The target is a bacterial cupin.

Target sequence: MDIKNYFVNSEIKTKDFGNGIRRKILSYNDNLMIVEVYFDENAEMEVHAHPHEQITYIIEGEFEFNIDGNKRICKPGDSTYKQANIKHGAVCRKKGKLIDIFTPCRQDFLDKQ

Starting antibody Fv, numbered sequentially along each chain: VH: EVKLEESGGGLVQPGGSMKLSCAASGFLFYMDSLDWVRQSPEKGLEWVAEIKYKSDGYATNYAESVKGRFTISRDDSRSVVYLQMNNLKPEDTGIYYCTGAPSYYWGQGTTLTVSS VL: DIVLTQSPASLAVSLGQRATISCRASESVIFETINMMNWFQQKAGQPPKFLIYAAKRLFSGVPARFSGSGSGTDFSLIIHPVEEDDTAVYFCQQIKKVPITFGGGTKLEIK

The predicted pose of the binder on its target:
Amino acid sequence: MDIKNYFVNSEIKTKDFGNGIRRKILSYNDNLMIVEVYFDENAEMEVHAHPHEQITYIIEGEFEFNIDGNKRICKPGDSTYKQANIKHGAVCRKKGKLIDIFTPCRQDFLDKQ
Amino acid sequence: EVKLEESGGGLVQPGGSMKLSCAASGFLFYMDSLDWVRQSPEKGLEWVAEIKYKSDGYATNYAESVKGRFTISRDDSRSVVYLQMNNLKPEDTGIYYCTGAPSYYWGQGTTLTVSS
Amino acid sequence: DIVLTQSPASLAVSLGQRATISCRASESVIFETINMMNWFQQKAGQPPKFLIYAAKRLFSGVPARFSGSGSGTDFSLIIHPVEEDDTAVYFCQQIKKVPITFGGGTKLEIK
């Protein structure tokens, strides 16, 4: 399979989880994945963990992150790093948008054919 | 800590019915598709059913051997996935596992025996 | 359906040596550049335990002596050095398409 270099955001479907959170899977291979996540105000991503390392970058809105019990408000331009298996979650304080970058790829986000 | 706990297995006669439950915690249940997988000495590990999340309309898929007889469902408010099994046959005998995040996590299993 | 054929059905390996377990898929398991192939360990009386995803990525807590290789249709699980605790049955699994399918298993014994 040839390497896909370009992913067009407007062609990508948004998944709506019904809890005020929606996700677009942008670009990826087996080692990297970037996703775009939209939060309604007060929407919560509960504390959870996964084996993937994760960077989050805030594009819009305001989020209270909880990383291993340490809470902090993040605003546009701020970012977070989460090591493998660290417990983390977030509450959206102002309706917004962020990107998550994972390594390795979150194959659990990919639909089976 | 991720936990998946299956229950509801037991002995049932051919033609009978049984409902399995799997209680889940420790991961974002509502954002994950859930599966049932069974295991027997004769057939090994065999995927049974999948249920997707709300954004996919809770769409389901079934192994051909169980279509029309088994129904997978989920209750996101309780973080439980179910398997309703009807018109059971001896070949349905095995250990039934619930799995999440596709197969990263497995429960301990619950045993179904279909026998006269 | 994608059929997964494991070989050998069983093997006995001396402590400290290398075990190699093969899994062959009847068609490519690549989805959008990712090998949708997983490996599991199952010890007697226990549920399967996740070892490797995406053909070669170790799951959290899996020792570095486990490794995976291959792409497309041909895959290997390698255990080196083999330890007493590795006595188990090992399964490959494809998650590219439904029905999800498993290999028949490979029993590893320490001689």
């Amino acid at each position: 399979m040839d390497i896909k270099n370009y992913f067009v955001n407007s062609e990508i479907k948004t998944k709506d989880f019904g809890n005020g959170i929606r996700r677009k899977i942008l670009s990826y291979n087996d080692n990297l994945m970037i996703v775009e996540v939209y939060f309604d105000e007060n929407a919560e991503m509960e504390v959870h963990a996964h084996p993937h390392e994760q960077i989050t970058y805030i594009i819009e809105g305001e989020f209270e992150f909880n990383i291993d019990g340490n809470k902090r408000i993040c605003k546009p331009g701020d970012s977070t790093y989460k090591q493998a298996n660290i417990k983390h979650g977030a509450v959206c304080r102002k309706k917004g948008k962020l990107i998550d970058i994972f390594t390795p790829c979150r194959q659990d986000f990919l639909d089976k054919q | 800590e991720v936990k998946l706990e299956e229950s509801g297995g037991g002995l049932v006669q051919p033609g009978g019915s049984m409902k399995l439950s799997c209680a889940a915690s420790g991961f974002l249940f509502y954002m994950d598709s859930l599966d049932w997988v069974r295991q027997s000495p004769e057939k090994g590990l065999e995927w049974v059913a999948e249920i997707k999340y709300k954004s996919d309309g809770y769409a389901t898929n079934y192994a051909e051997s169980v279509k029309g007889r088994f129904t997978i469902s989920r209750d996101d408010s309780r973080s439980v996935v179910y398997l309703q099994m009807n018109n059971l046959k001896p070949e349905d005998t095995g250990i039934y596992y619930c799995t999440g995040a596709p197969s990263y996590y497995w429960g301990q299993g619950t045993t179904l025996t279909v026998s006269s | 359906d994608i059929v997964l054929t494991q070989s050998p059905a069983s093997l006995a390996v001396s402590l400290g040596q290398r075990a190699t377990i093969s899994c062959r898929a009847s068609e490519s398991v690549i989805f959008e550049t990712i090998n949708m192939m997983n490996w599991f360990q199952q010890k007697a009386g226990q549920p399967p335990k996740f070892l490797i995803y995406a053909a070669k990525r170790l799951f959290s807590g899996v020792p570095a002596r486990f490794s995976g290789s291959g792409s497309g249709t041909d895959f290997s699980l390698i255990i080196h050095p083999v330890e007493e605790d590795d006595t188990a049955v090992y399964f490959c699994q494809q998650i590219k398409k439904v029905p999800i399918t498993f290999g028949g298993g490979t029993k590893l014994e320490i001689k």

All structures and binding effects described here are computed predictions, not laboratory measurements.

Trial 1 makes the substitution N38T in CDR-L1, where VL Asn38 hydrogen-bonds to Gln107 in a helix of the target. The variant is predicted to bind about as tightly as the parent sequence and is not kept. The shorter threonine only grazes Gln107, and a salt bridge from VL Lys56 to target Asp30 also disappears. Neither interaction appears to contribute much, as is common for polar contacts that compete with water.

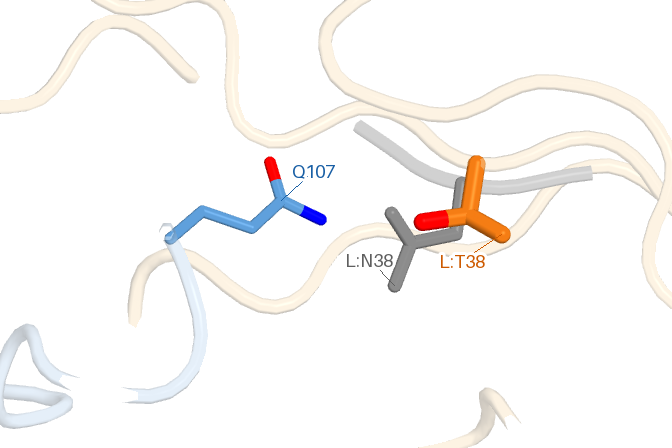
VL N38T beside target Gln107, with the old side chain in gray, the new one in orange and the target in blue. Dashes in these pictures mark polar contacts in a single prediction; a bond that most other predictions lack is treated as absent in the text.

Trial 2 combines VH D35E in CDR-H1 with VH Y104F in CDR-H3. Asp35 hardly reaches target Lys112, while Tyr104 rests against target His52 and Asp108. Predicted binding is essentially unchanged, so the parent sequence stays. The longer Glu35 forms a salt bridge with Lys112, and Phe104 keeps the ring contacts. Unless the two effects cancel, the hydroxyl is dispensable and the new bridge adds little, perhaps because VH Glu50 already pairs with that lysine.

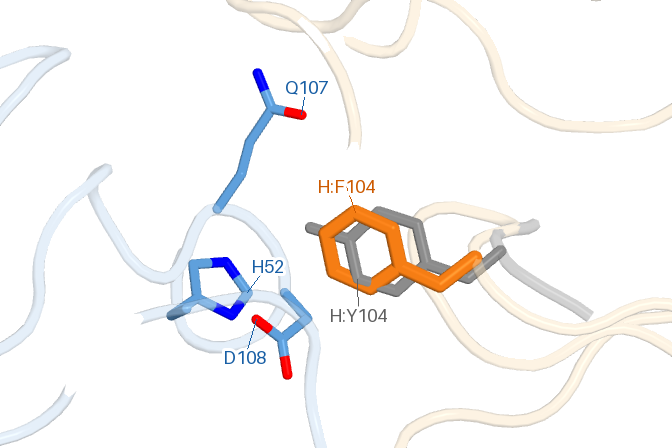
VH Y104F with target His52, Gln107 and Asp108.

Trial 3 pairs VH M31V in CDR-H1 with VL F31H in CDR-L1. The methionine lies against target Phe17 and Met45, and the phenylalanine against the target's terminal Gln113. This variant is predicted to bind more weakly and is set aside. VH Val31 still meets Phe17 but falls short of Met45, whereas VL His31 contacts target Leu110 and Gln113 and hydrogen-bonds to the latter. Poorer coverage of the hydrophobic patch is a plausible cause, although the more polar VL ring could also be responsible.

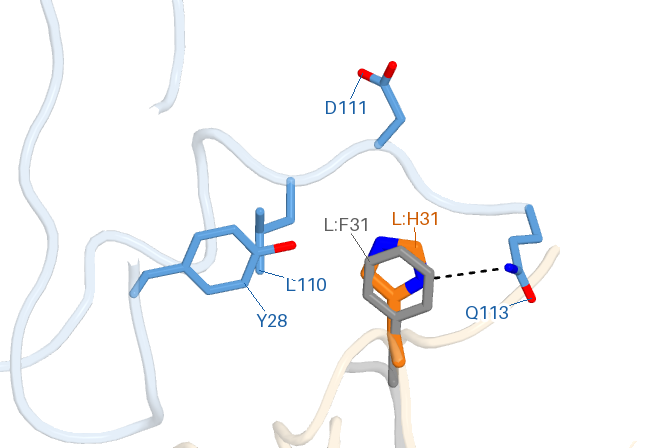
VL F31H with target Tyr28, Leu110, Asp111 and Gln113.

In trial 4, VH M31F replaces the same methionine over target Phe17 and Met45, and VL V98S replaces a CDR-L3 valine at the fringe of target Lys112 and Gln113. The pair is predicted to bind more weakly than the parent sequence, which is retained. VH Phe31 keeps both hydrophobic partners, and VL Ser98 makes a backbone hydrogen bond with Gln113. However, VH Ser55 shifts from target Lys15 and Asp16 toward Phe17. A rigid ring may fit less well than flexible methionine, but its effect cannot be separated from that of V98S.

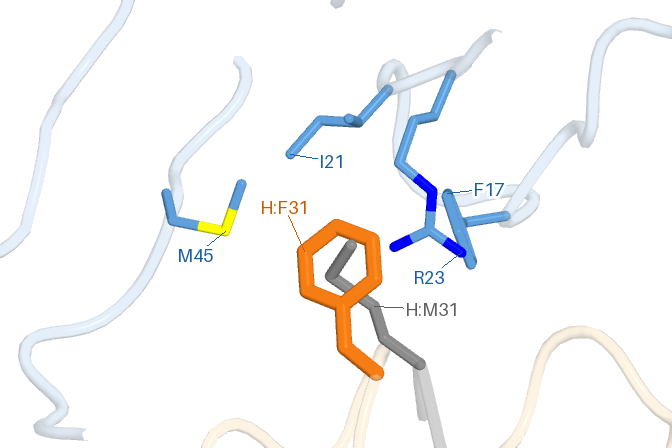
VH M31F with target Phe17, Ile21, Arg23 and Met45.

Trial 5 introduces VH L28P and VH Y30F, both in CDR-H1. Leu28 contacts target Met45, Glu46 and His48, while Tyr30 hydrogen-bonds to target Asn19 and Glu46 and leans on the latter. The variant is predicted to bind more tightly and becomes the parent sequence. Pro28 retains Met45 and His48, Phe30 settles against target Phe17, Asn19 and Ile21, and VH Met31 now reaches Ile21 too. The gain comes despite the loss of the tyrosine's hydrogen bonds and of the salt bridges from VL Lys56 and Arg57 to target Asp30. Proline may stiffen the loop in a shape that suits the hydrophobic patch, though neither substitution is tested alone.

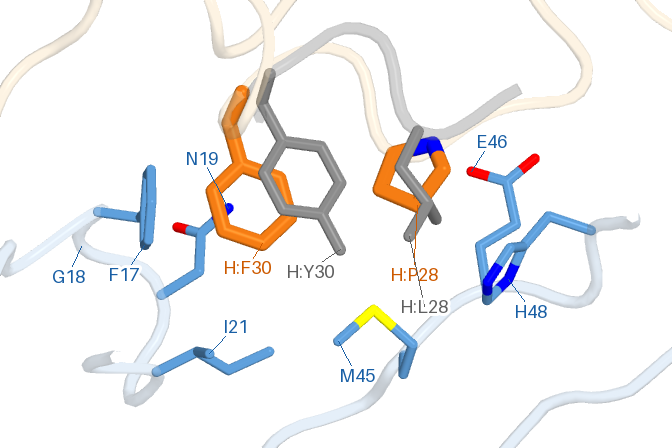
VH L28P and Y30F with target Phe17, Gly18, Asn19, Ile21, Met45, Glu46 and His48.

Trial 6 tests VH P28Y together with VH Y53G. Pro28 sits on target Met45 and His48, and Tyr53, in CDR-H2, lies along target Lys15 and Phe17 while hydrogen-bonding to Lys15 and Asp111. The combination is predicted to bind much more weakly and is discarded. Neither new residue holds a lasting contact with the target. VH Phe30 and Met31 also leave target Ile21, and Met31 leaves Met45. Removing a large side chain from one loop and a conformational restraint from its neighbor probably loosens this whole region.

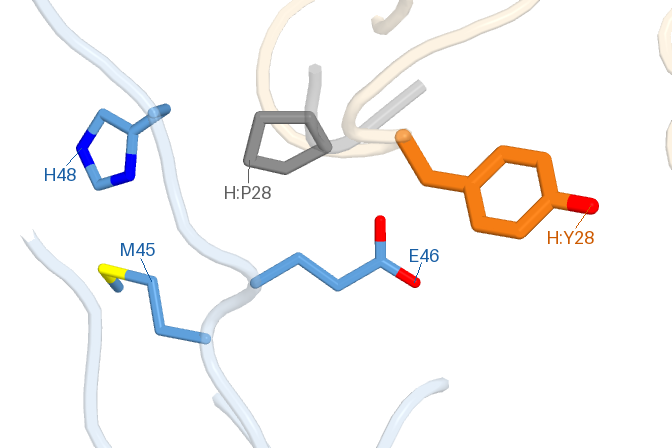
VH P28Y with target Met45, Glu46 and His48.

Trial 7 changes VH Phe27, a CDR-H1 residue in only marginal contact with target Glu46, by the substitution F27N. Binding is predicted to be weaker, and the parent sequence stands. Asn27 is just as peripheral, but VH Pro28 loses target His48, and VH Phe30 and Met31 lose target Ile21. VL Arg57 regains its salt bridge to target Asp30 without making up the difference. The phenylalanine likely supports the loop and positions its neighbors for contact.

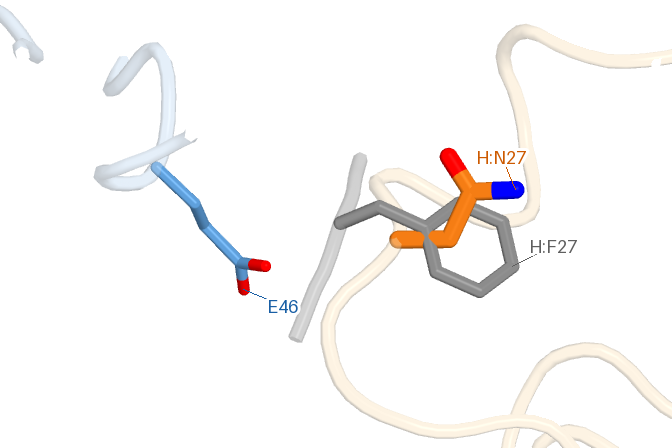
VH F27N beside target Glu46.

Trial 8 joins VH M31P to VL K96Q. Met31 covers target Phe17, Ile21 and Met45, and Lys96, in CDR-L3, shares a backbone hydrogen bond with target Gln113. The variant is predicted to bind far more weakly and is dropped. Its placement on the target is too uncertain for new contacts to be assigned. Proline lacks both methionine's reach and a backbone NH, making it the likelier cause, since glutamine could in principle keep the VL backbone bond.

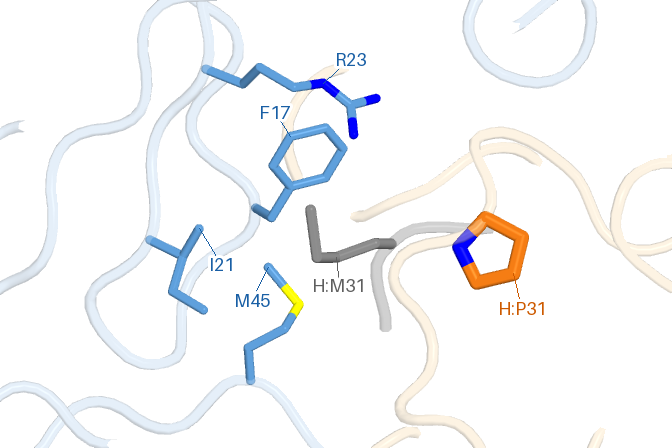
VH M31P, with the variant overlaid on the parent's pose, and target Phe17, Ile21, Arg23 and Met45.

Trial 9 reverses a charge in CDR-L1 with VL E32R. Glu32 rests against target Tyr28 and hydrogen-bonds to it. Tighter binding is predicted, and this variant takes over as the parent sequence. Arg32 preserves both interactions with Tyr28, and the adjacent VL Thr33 gains a hydrogen bond to the backbone of target Asp30. The loop may be better seated, but the contacts explain the result only partly, since the arginine also lies near the like charge of target Lys4.

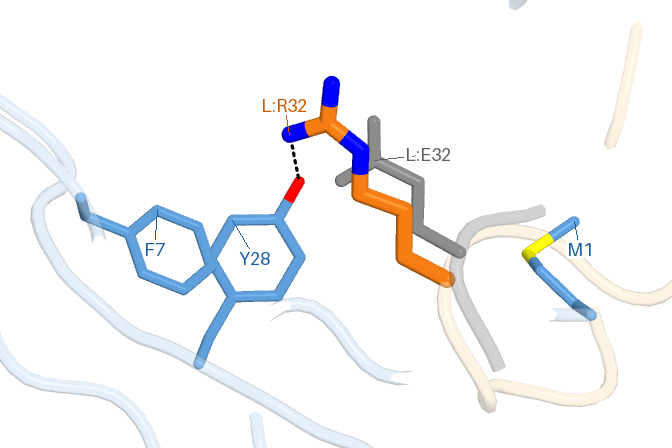
VL E32R with target Met1, Phe7 and Tyr28.

Trial 10 makes the single substitution VH Y53K, at the tyrosine that contacts target Lys15 and Phe17 and hydrogen-bonds to Lys15 and Asp111. The variant is predicted to bind much more weakly and is not carried forward. Lys53 still touches Phe17, but it loses the hydrogen bonds and brings a positive charge close to Lys15. In CDR-H1, VH Pro28 separates from target Met45, and VH Phe30 from Phe17 and Ile21. Loss of the tyrosine's fit probably unsettles both loops, with repulsion adding to the cost.

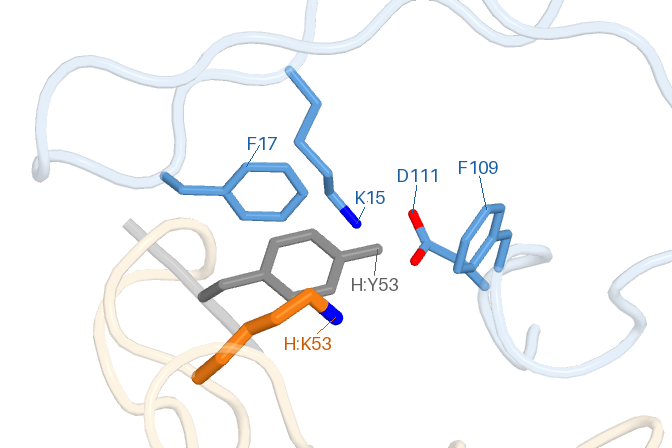
VH Y53K with target Lys15, Phe17, Phe109 and Asp111.

Trial 11 turns to the framework with VL Y53N. This tyrosine spans target Pro51, Pro104 and Gln107. Much weaker binding is predicted, leaving the parent sequence in place. Asn53 loses Pro51 and only brushes the other two, and distant contacts also lapse, including that of VL Phe31 with target Leu110. Aromatic rings stack well against proline, and a small amide probably cannot supply the same broad surface.

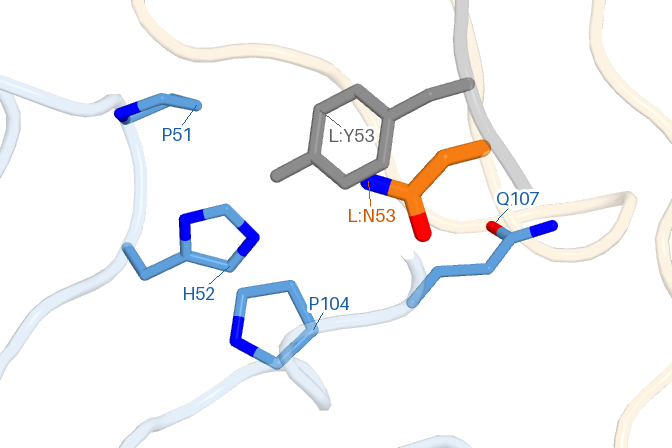
VL Y53N with target Pro51, His52, Pro104 and Gln107.

Trial 12 combines VH P28A with VL T33R. Pro28 contacts target Met45 and His48, and Thr33 hydrogen-bonds to the backbone of target Asp30. Together the substitutions are predicted to make binding far weaker, and neither is kept. Ala28 makes only glancing contact, and VH Met31 loses target Ile21. Arg33 bonds instead to the backbone of target Asp2 and presses against the positively charged Lys4. A looser CDR-H1 and an unfavorably placed VL charge could each account for the decline.

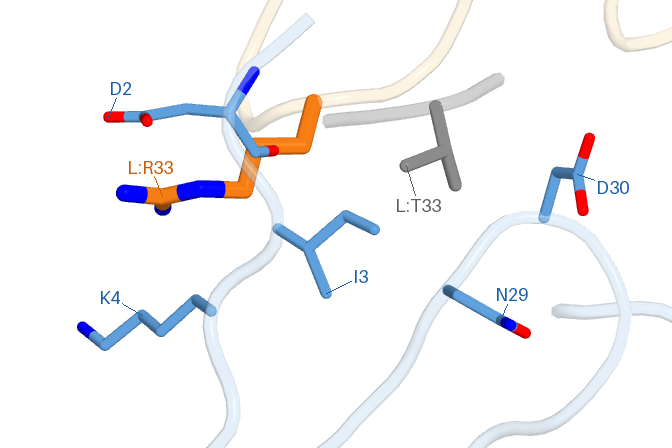
VL T33R with target Asp2, Ile3, Lys4, Asn29 and Asp30.

Trial 13 tests VH Y53I, again replacing the tyrosine that lies on target Lys15 and Phe17 and bonds to Lys15 and Asp111. This variant is predicted to bind much more weakly than the parent sequence and is set aside. Ile53 maintains contact with Lys15 and Phe17 but offers no side-chain hydrogen bond, and VH Ser55 loses its backbone bond to target Asp16. Because isoleucine is uncharged, repulsion cannot be the whole explanation at this position. The site seems to favor tyrosine's flat ring and hydroxyl.

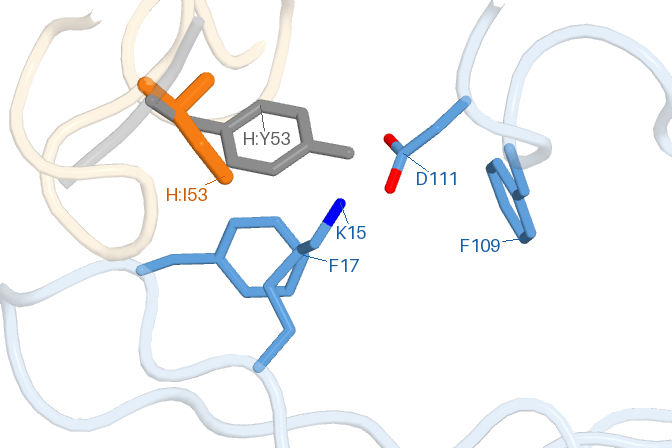
VH Y53I with target Lys15, Phe17, Phe109 and Asp111.

Trial 14 replaces two phenylalanines through VH F30E and VL F31V. The first contacts target Phe17, Gly18, Asn19 and Ile21, and the second target Leu110 and Gln113. The pair is predicted to bind more weakly, so the parent sequence is unchanged. VH Glu30 only skims Phe17 and Asn19, while VL Val31 loses Leu110 and scarcely reaches Gln113. The cost may come from the smaller VL side chain, from placing a carboxylate near target Glu44, or from both.

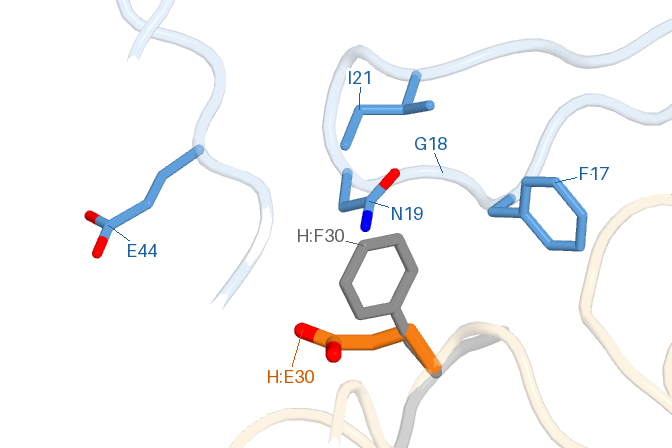
VH F30E with target Phe17, Gly18, Asn19, Ile21 and Glu44.

Trial 15 pairs VH S55A with VL K96Y. Ser55, in CDR-H2, touches target Lys15 and Asp16 and makes a backbone hydrogen bond with Asp16, while Lys96 makes one with target Gln113. The variant is predicted to bind more tightly and is adopted as the parent sequence. Both backbone bonds persist, Ala55 adds contact with target Phe17, and the Tyr96 ring lies against Gln113. VL Phe31 also gains target Tyr28. VH Tyr53 gives up its bond to target Asp111, which therefore seems nonessential. Added nonpolar contact around preserved backbone bonds is the likely benefit, though the share of each substitution is unknown.

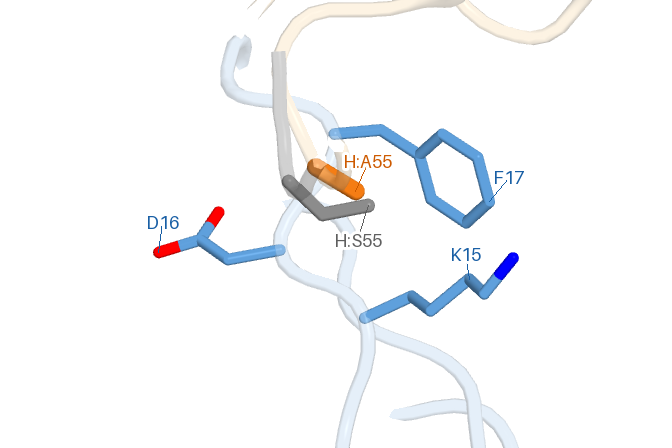
VH S55A with target Lys15, Asp16 and Phe17.

Trial 16 makes the substitution VH F30R, where the ring contacts target Phe17, Asn19 and Ile21. The variant is predicted to bind about as well as the parent sequence, which is kept. Arg30 retains only the Asn19 contact. The ring's hydrophobic contacts thus appear replaceable, perhaps because a positive charge near target Glu44 compensates, although no salt bridge is seen.

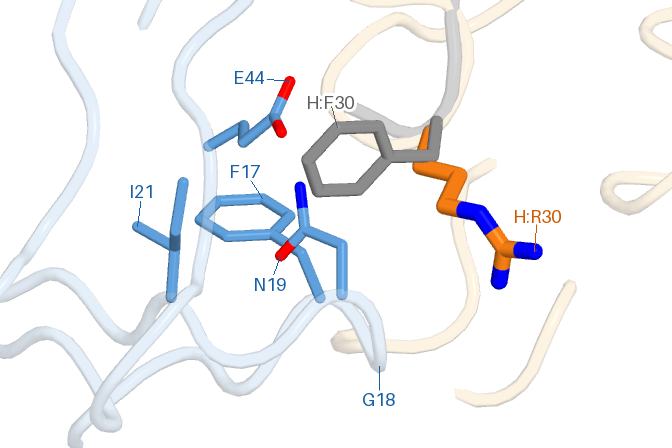
VH F30R with target Phe17, Gly18, Asn19, Ile21 and Glu44.

The best design is the trial 15 variant, carrying VH L28P, Y30F and S55A with VL E32R and K96Y. It is predicted to bind much more tightly than the starting antibody, and its interface is modelled with confidence.

Final sequence: VH: EVKLEESGGGLVQPGGSMKLSCAASGFPFFMDSLDWVRQSPEKGLEWVAEIKYKADGYATNYAESVKGRFTISRDDSRSVVYLQMNNLKPEDTGIYYCTGAPSYYWGQGTTLTVSS VL: DIVLTQSPASLAVSLGQRATISCRASESVIFRTINMMNWFQQKAGQPPKFLIYAAKRLFSGVPARFSGSGSGTDFSLIIHPVEEDDTAVYFCQQIYKVPITFGGGTKLEIK

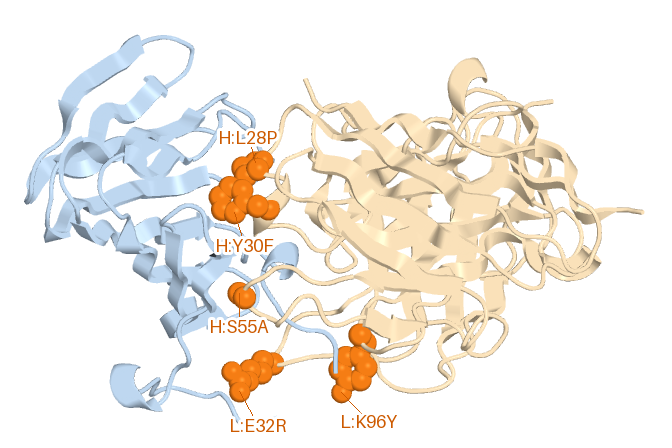
The final complex, with the target in pale blue, the antibody in pale orange and side chains that differ from the start as orange spheres.

The predictions favor a binder that covers the target's nonpolar surfaces with well-fitted side chains. The clearest preferences are for tyrosine at VH position 53, against target Lys15 and Phe17, and at VL position 53, against target Pro51 and Pro104. Over the patch formed by target Phe17, Ile21 and Met45, they favor a CDR-H1 with a supporting Phe27, a rigid Pro28 and a flexible Met31, although the evidence for the last two comes from paired substitutions. VH position 30 accepts phenylalanine or arginine. Arginine is preferred to glutamate at VL position 32, beside target Tyr28, and VH Ala55 and VL Tyr96 are favored together, at the backbone bonds to target Asp16 and Gln113.

The predictions argue against small, branched or charged replacements for VH Tyr53, a small polar residue in place of VL Tyr53, and changes that unseat CDR-H1. With less certainty, they also disfavor replacing VL Phe31, an acid at VH position 30 and an arginine at VL position 33. A further salt bridge to target Lys112 brings no evident gain in predicted binding, and those to target Asp30 appear expendable.